Designing a minibinder against a Marinomonas cytochrome c5 family protein

The target is a cytochrome c5 family protein from Marinomonas, with this sequence: MHSQAANADAPHNNQSTKPYKGRAVEQIYNTYCIACHMSGVAGAPRFGHAEDWQPHVDKGIEVLLEHVITGFKAMPPRGICSDCSDEELLHTIHYMIDQSQ

The binder, 81 residues in three helices, starts as: SEERRRRLFEEDKERFARALARLSPAERRELRRAFPKVSEWMRRRLLEMYREARTPEERREAFYELQFLRAIQRVVFYGDQ

Folding the sequences together gives this model.
């Protein structure tokens, strides 16, 4: 039985496209993002603080992903994760926003 | 005040150390591999902010963030010593 990780038996997103197959987003956050986003170094929006993320959410997820990919102000390109796919970065952005609500 | 700033600095460092203590061995290994690049990027940006600061307070904030970055580097590689 499995109460952990809601979709232990099936993909969470059951559409005609294949499900997310990248690294666990928590792993990506804990290895690449946490150093800046936990405490808000150089103005980084802080994990767990909705007020920090609202202006970024208002710009839209596509703009956020583009900024992460190319770099934005003090945010390095791809968060220094050069082998993270665009899909991995997108899901990690969603994770941080969801955990900051 | 300087006392409040010092207290927040220590609270943030302790919070970071507790978060790292909960990482899996694999996550900790990957963090240690990635941290030098992350920290170098941030150091360069903070030094730029320090040099271009227009007020003593802006310069002081950049300086404290540089100290904080050094402190969390020690947590990443040596634990909370």
């Amino acid at each position: 039985m499995h109460s952990q990780a809601a979709n232990a038996d099936a993909p969470h997103n059951n559409q005609s496209t294949k499900p997310y197959k990248g690294r666990a987003v928590e792993q990506i956050y804990n290895t690449y993002c946490i150093a800046c986003h936990m405490s808000g170094v150089a103005g980084a929006p802080r994990f767990g603080h909705a007020e920090d993320w609202q202006p970024h959410v208002d710009k839209g997820i596509e703009v956020l992903l583009e900024h992460v990919i190319t770099g934005f102000k003090a945010m390095p390109p791809r968060g220094i994760c050069s082998d993270c796919s665009d899909e991995e970065l997108l899901h990690t952005i969603h994770y941080m926003i969801d955990q900051s609500q | 005040s300087e006392e409040r700033r010092r207290r927040l600095f220590e609270e943030d460092k302790e919070r970071f150390a507790r978060a790292l203590a909960r990482l899996s061995p694999a996550e900790r290994r990957e963090l240690r591999r990635a941290f030098p690049k992350v920290s170098e990027w941030m150091r360069r940006r903070l030094l730029e902010m320090y040099r271009e600061a227009r007020t003593p307070e802006e310069r002081r904030e950049a300086f404290y963030e540089l100290q904080f970055l050094r402190a969390i580097q020690r947590v990443v590689f040596y634990g909370d010593q």

The site combines a helical stretch of the target, N30 to S39, with the loop that follows it and another running from K73 to I80. It offers nonpolar side chains such as I34, M38, V41 and P76, along with backbone groups available for hydrogen bonding. All structures and binding outcomes here are computed, with no experiment behind them. Each mutant is made from, and compared with, the best design so far, called the incumbent.

1. Binder Q73, on helix 3, has no steady contact with the target. Is Q73E an upgrade over the starting design? Yes, it is a predicted upgrade and becomes the incumbent. E73 makes no steady contact either, but binder D12 gains a salt bridge to target R46, and binder R15 settles against target M38, while some packing elsewhere is lost. Any benefit of the new charge is presumably indirect.

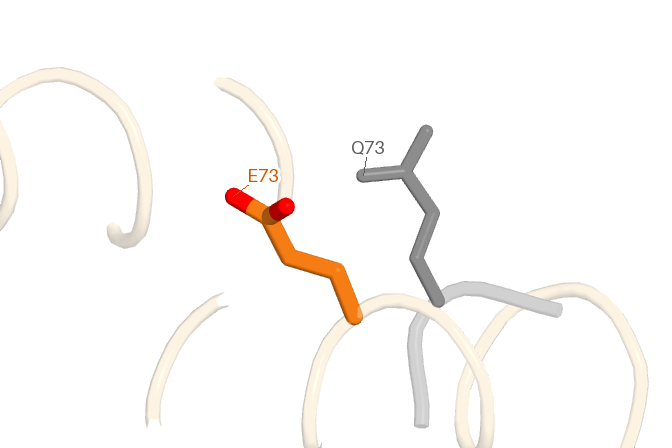
Q73E, with the old side chain gray and the new one orange; target residues, blue in these close-ups, are too distant to be drawn here. These views use one predicted model apiece and draw its polar contacts as dashes; the text counts only contacts that most of the models share.

2. Binder M42, on helix 2, rests against target C36 and V41. Should M42W be considered a gain-of-binding mutant? No, it loses a great deal of predicted binding. Tryptophan keeps both contacts and adds target A35, but the salt bridge to target R46 and a hydrogen bond to target M38 disappear. The rigid ring may shift the binder where flexible methionine fits.

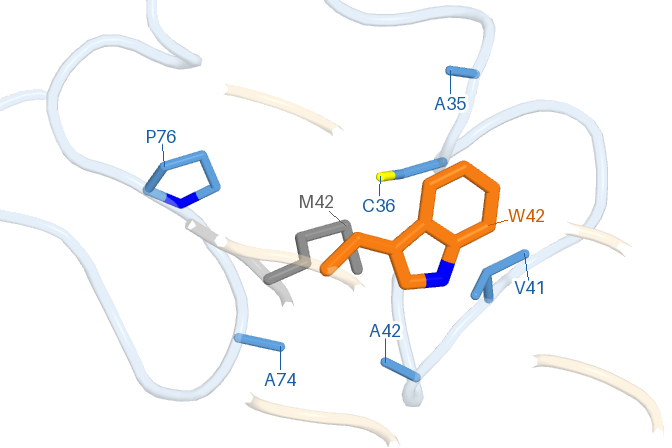
M42W among target A35, C36, V41 and P76.

3. Binder V38, also on helix 2, touches target I80. Does V38F hurt binding? Yes, the prediction is far worse. Phenylalanine still meets I80, but helix 1 loses its salt bridge to target R46 and some packing against target M38. Extra bulk on helix 2 again seems to unsettle helix 1.

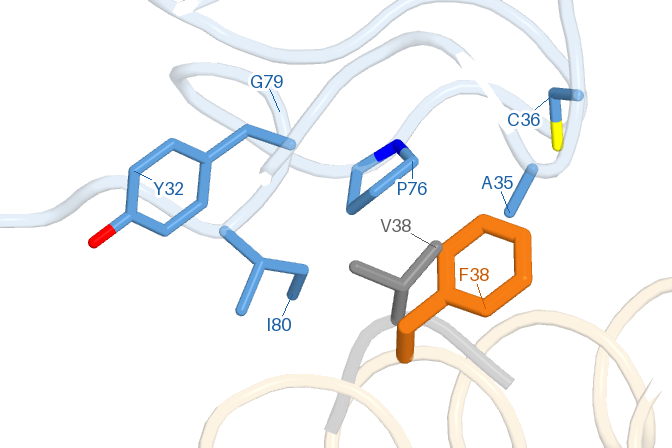
V38F near target Y32, C36, P76 and I80.

4. Binder E65, on helix 3, lies against target A42 and hydrogen-bonds to its backbone. Is E65L an upgrade over the incumbent? No, it is a large predicted downgrade. The mutant cannot be placed reliably on the target, so its contacts are unknown. Leucine's side chain cannot form the hydrogen bond, which is a plausible cause.

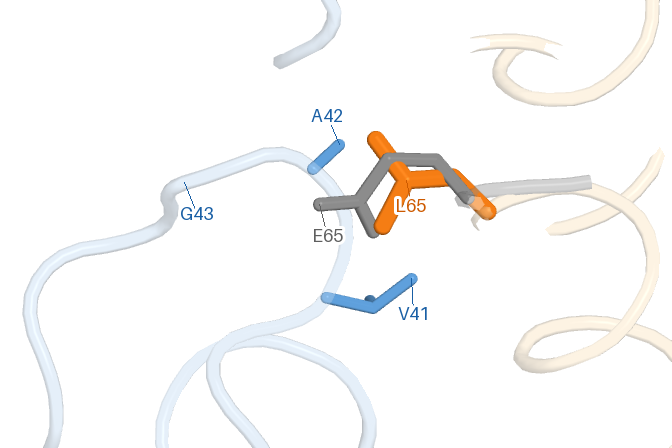
E65L laid onto the earlier design's pose, beside target V41, A42 and G43.

5. Binder D12 touches target S39 and pairs with target R46, while binder R45 bonds to the backbone of target K73 and leans on A74. Should D12T/R45D count as a gain of binding? No, computed binding falls sharply. T12 keeps S39 without the salt bridge, and D45 touches K73 and A74 without the hydrogen bond. Either loss could matter, and the pair does not separate them.

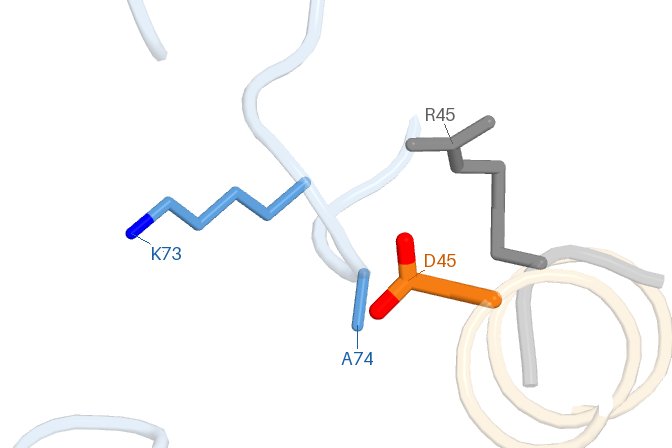
R45D beside target K73 and A74.

6. Binder R15, on helix 1, lies against target M38 and hydrogen-bonds to the backbones of M38 and F47. Does R15K hurt binding? Yes, modelled binding is weaker. Lysine retains the packing but neither bond, and the nearby salt bridge to target R46 also goes. Positive charge alone apparently cannot replace arginine's broad, branched set of hydrogen-bond donors.

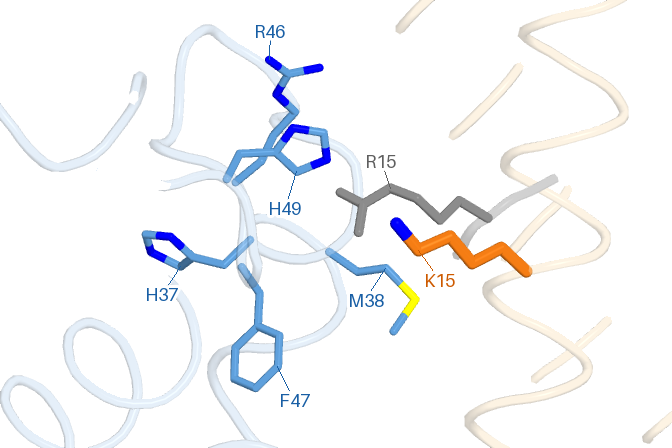
R15K with target M38, R46, F47 and H49.

7. Binder L31, on helix 2, sits against target I34. Is L31V an upgrade? Yes, predicted binding improves, and the mutation is carried forward. Valine only grazes target N30, T31 and I34, yet binder M42, L46 and L69 gain contacts with target A74, A42 and V41, respectively. A shorter side chain may let the rest of the binder seat more closely.

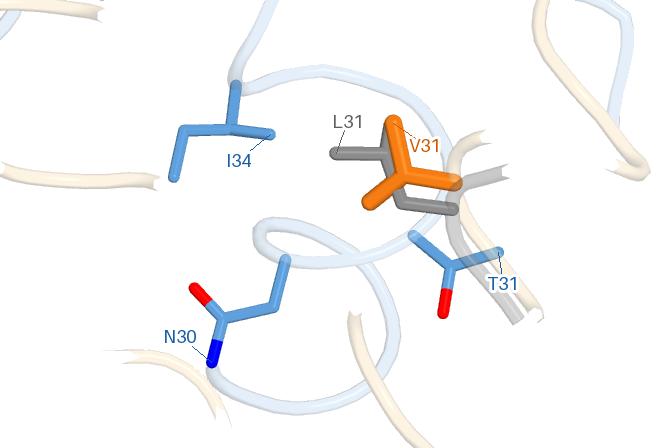
L31V beside target N30, T31 and I34.

8. Binder R15 now touches target M38 and H49, and binder M42 touches target C36, V41 and A74. Should R15F/M42S be considered a gain-of-binding mutant? No, it is expected to bind far less well. F15 keeps only M38, while S42 trades its packing for a hydrogen bond to the A74 backbone. Lost nonpolar coverage may contribute, though neither mutation can be blamed alone.

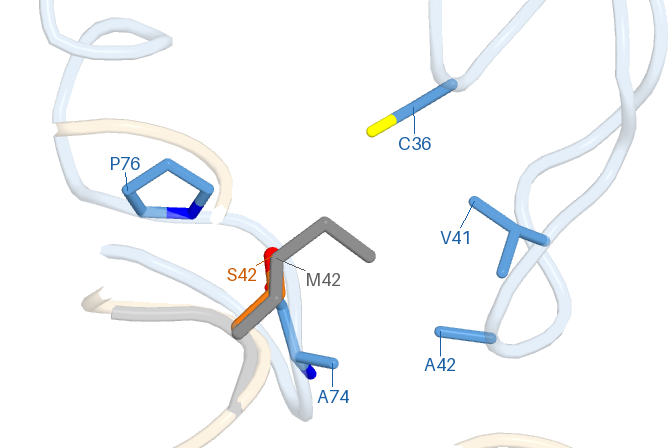
M42S among target C36, V41, A74 and P76.

9. Binder D12 still touches target S39 and pairs with target R46, whereas binder R74, on helix 3, has no steady partner. Is D12G/R74I an upgrade over the incumbent? Yes, it is a computed upgrade, and both mutations stay. G12 merely brushes the target and I74 makes no steady contact. The salt bridge is gone, but binder R15 bonds to the backbone of target F47 and no longer crowds the like-charged R46, while binder M49 reaches target K73. That rearrangement may outweigh the lost bridge, though which mutation drives it is unresolved.

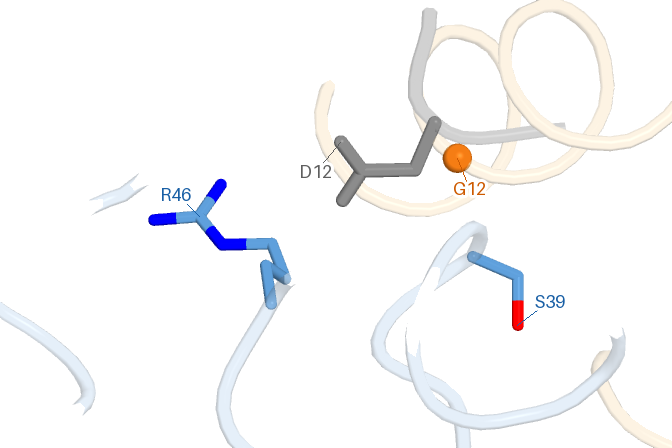
D12G near target S39 and R46.

10. Binder R33, on helix 2, hydrogen-bonds to target Y32. Does R33M hurt binding? No, predicted binding is essentially unchanged, and the incumbent stays. Methionine finds no lasting contact, and binder A19 picks up target I34. The lost bond may be worth little, as is common where water competes for the same groups.

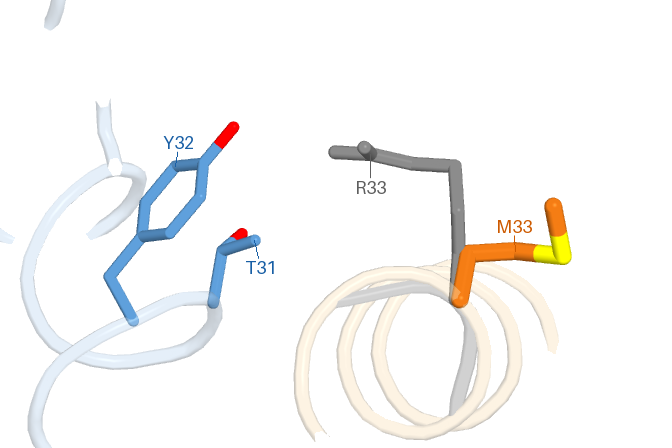
R33M beside target T31 and Y32.

11. Binder G12 skims target M38 and S39, and binder V31 skims target N30, T31 and I34. Is G12D/V31L, which restores both starting residues, a gain-of-binding mutant? No, it loses predicted binding. D12 recovers the salt bridge to target R46 and L31 meets I34 again, while binder L23 loses its hold on I34. The result fits the earlier preference for valine and suggests that recovering a salt bridge need not improve the whole interface.

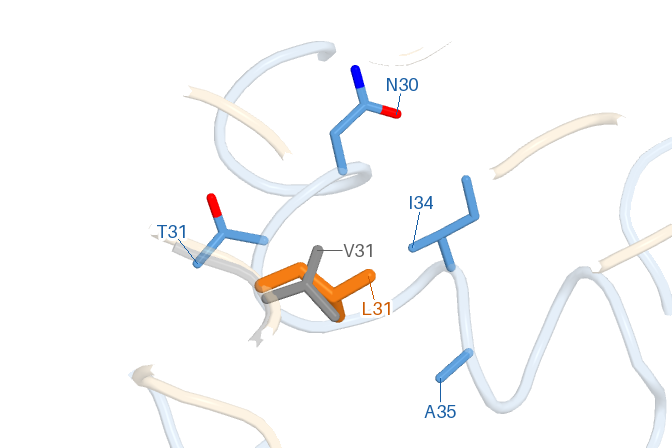
V31L with target N30, T31, I34 and A35.

12. Binder L23, in the loop after helix 1, nestles against target N30 and I34. Does L23W hurt binding? Yes, the predicted damage is large. No dependable bound arrangement emerges, so contacts cannot explain it. Tryptophan may simply be too large for this spot against the target helix.

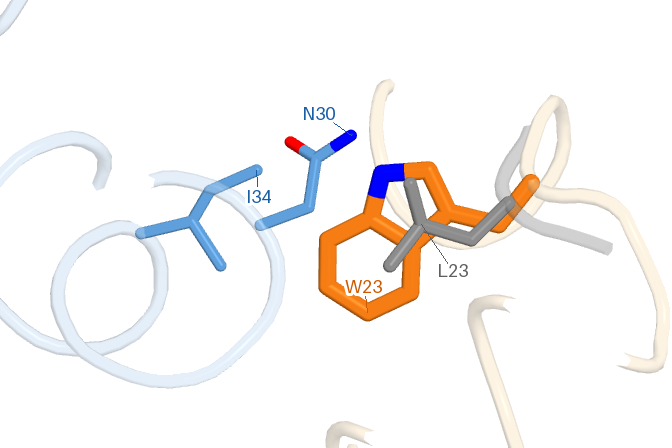
L23W beside target N30 and I34.

13. Binder L8, on helix 1, has only a glancing contact with target R46. Is L8A an upgrade? No, it is a sideways move in the prediction and is not kept. Alanine makes no steady contact, and binder A19 gains target I34. The leucine probably contributes little to the interface.

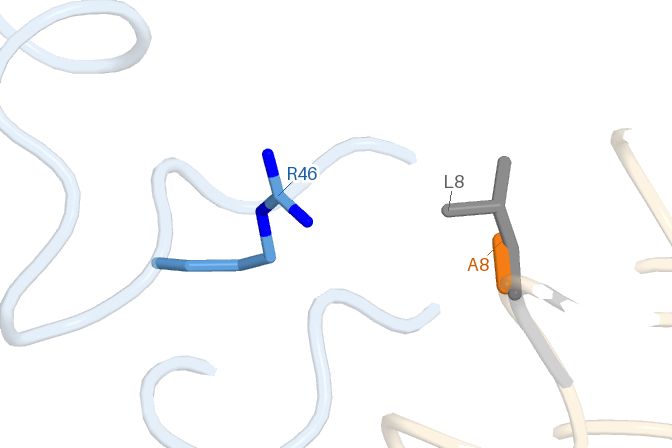
L8A near target R46.

14. Binder F68, on helix 3, covers target S39, G40 and V41. Should F68W be considered a gain of binding? No, the modelled effect is neutral, so phenylalanine stays. Tryptophan only brushes V41, but binder F9 and I72 now reach that residue, and binder M42 reaches target P76. These gains may offset what position 68 gives up.

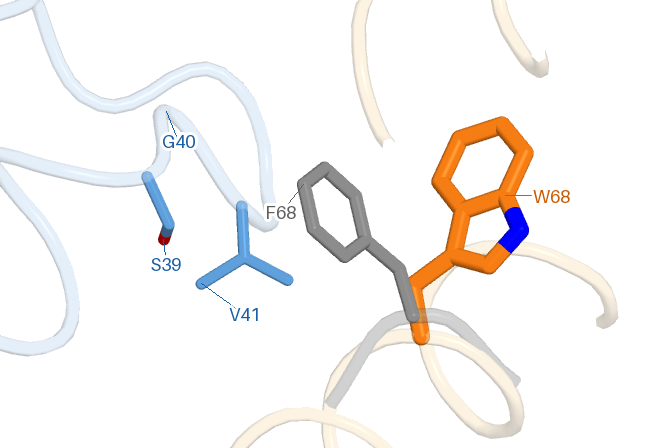
F68W beside target S39, G40 and V41.

15. Binder E30, on helix 2, rests on target T31. Does E30Q hurt binding? No, computed binding is about the same, and the incumbent stands. Glutamine touches T31 more lightly, and binder A19 gains target I34. The negative charge seems dispensable here, where it has no salt-bridge partner on the target.

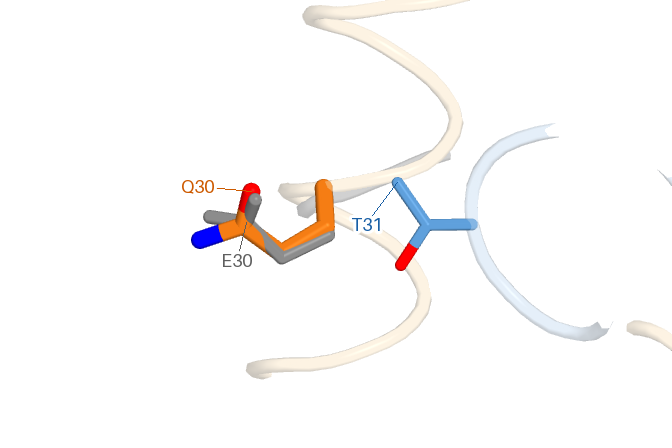
E30Q beside target T31.

16. Binder E65 still touches target A42 and bonds to its backbone. Is E65L an upgrade now that the incumbent also carries D12G/L31V/R74I? No, it is again a steep predicted downgrade. This time the contacts can be read: leucine keeps the packing but lacks the hydrogen bond, and binder M49 loses target K73. Two backgrounds thus point to a need for glutamate's polar end.

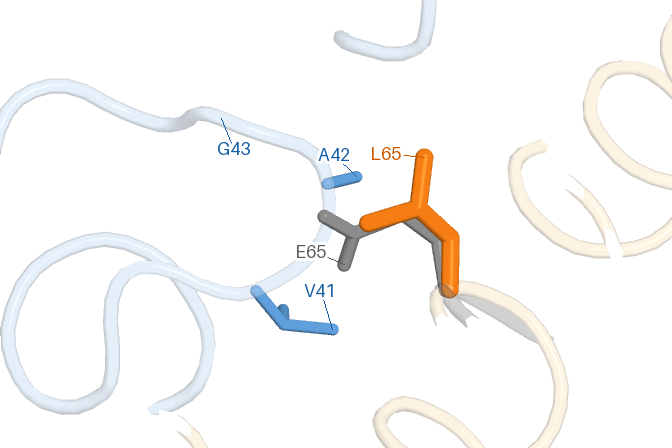
E65L with target V41, A42 and G43.

17. Binder E27, early in helix 2, hydrogen-bonds to target N30. Should E27Y count as a gain-of-binding mutant? No, its predicted effect is neutral, and it is not adopted. Tyrosine replaces the bond with packing against target Q27 and N30, apparently an even trade at the edge of the site.

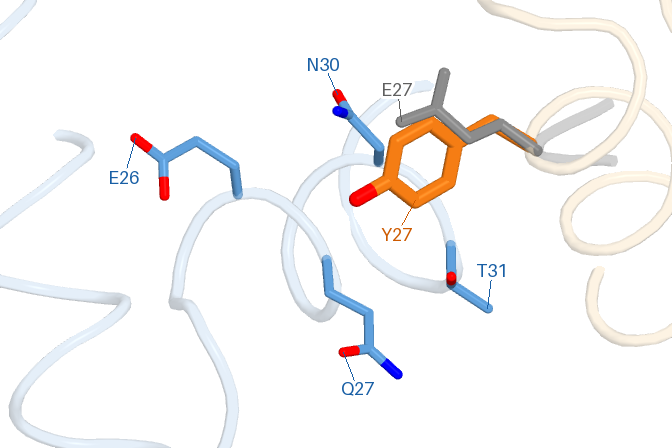
E27Y near target E26, Q27, N30 and T31.

18. On helix 2, binder F35 contacts target A35, and binder L46 contacts target A74. Does F35G/L46F hurt binding? Yes, expected binding drops greatly, and the mutant has no trustworthy placement from which to read contacts. Glycine removes a ring and can destabilize a helix, while phenylalanine may crowd the target loop. Either or both could be responsible.

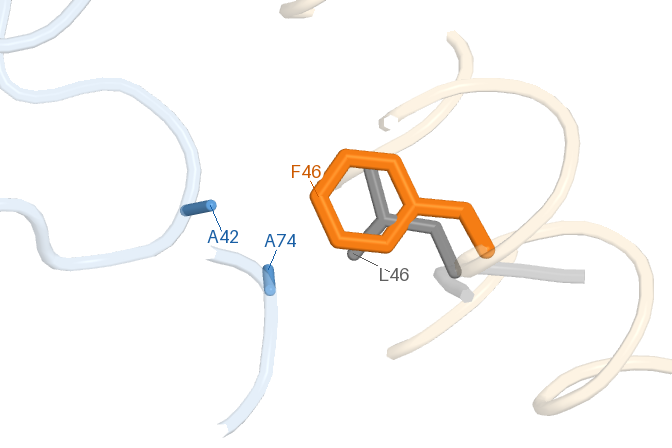
L46F beside target A42 and A74.

19. Binder R15 lies along target M38 and bonds to the backbones of M38 and F47. Is R15W an upgrade over the incumbent? No, it is a predicted downgrade. Tryptophan touches target M38 and H49 but makes neither hydrogen bond. As with lysine, packing without those bonds appears to be insufficient.

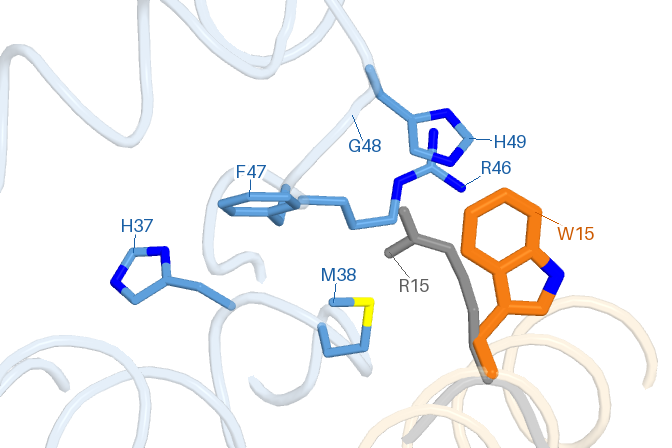
R15W among target M38, R46, F47 and H49.

The best design overall is mutant 9, which carries D12G/L31V/Q73E/R74I. It is predicted to bind far better than the start, with a confidently modelled interface. Its sequence is: SEERRRRLFEEGKERFARALARLSPAERREVRRAFPKVSEWMRRRLLEMYREARTPEERREAFYELQFLRAIEIVVFYGDQ

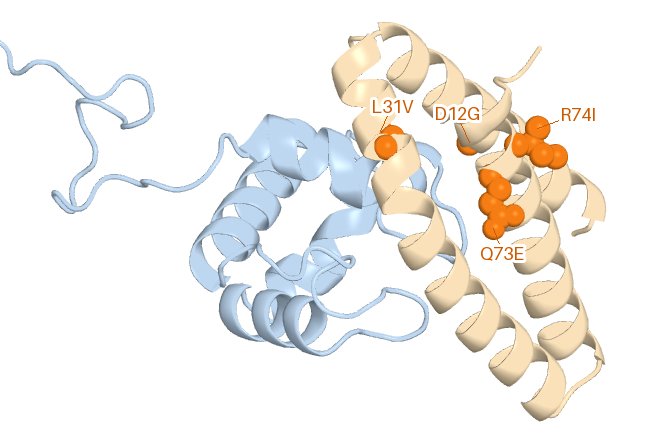
The final complex, with the target pale blue, the binder pale orange and the side chains that differ from the start as orange spheres.

What, then, does this target want from a binder? The predictions favor a nonpolar face supported by hydrogen bonds to the target's backbone. Binder F16, A19, L23 and F35 cover the target helix, V38, W41, L46 and M49 meet the target loop from K73 to I80, and binder M42 spans the two. Several of these are never varied alone, so their importance is inferred from contacts. The clearest polar preferences are arginine at binder position 15, bonding to target M38 and F47, and glutamate at 65, bonding to target A42. Binder R45 may serve similarly at target K73.

The predictions also favor moderate size in the binder: leucine at 23, valine at 31 and 38, and methionine at 42. Glycine at 12 with isoleucine at 74 is favored as a pair, and glutamate at 73 on its own, all with little or no direct contact. Positions 8, 27, 30, 33 and 68 tolerate the substitutions tried, without predicted gain. The changes to avoid, on this computed evidence, are large aromatic rings at 23, 38 or 42 and replacements that give up the backbone hydrogen bonds made from 15 and 65.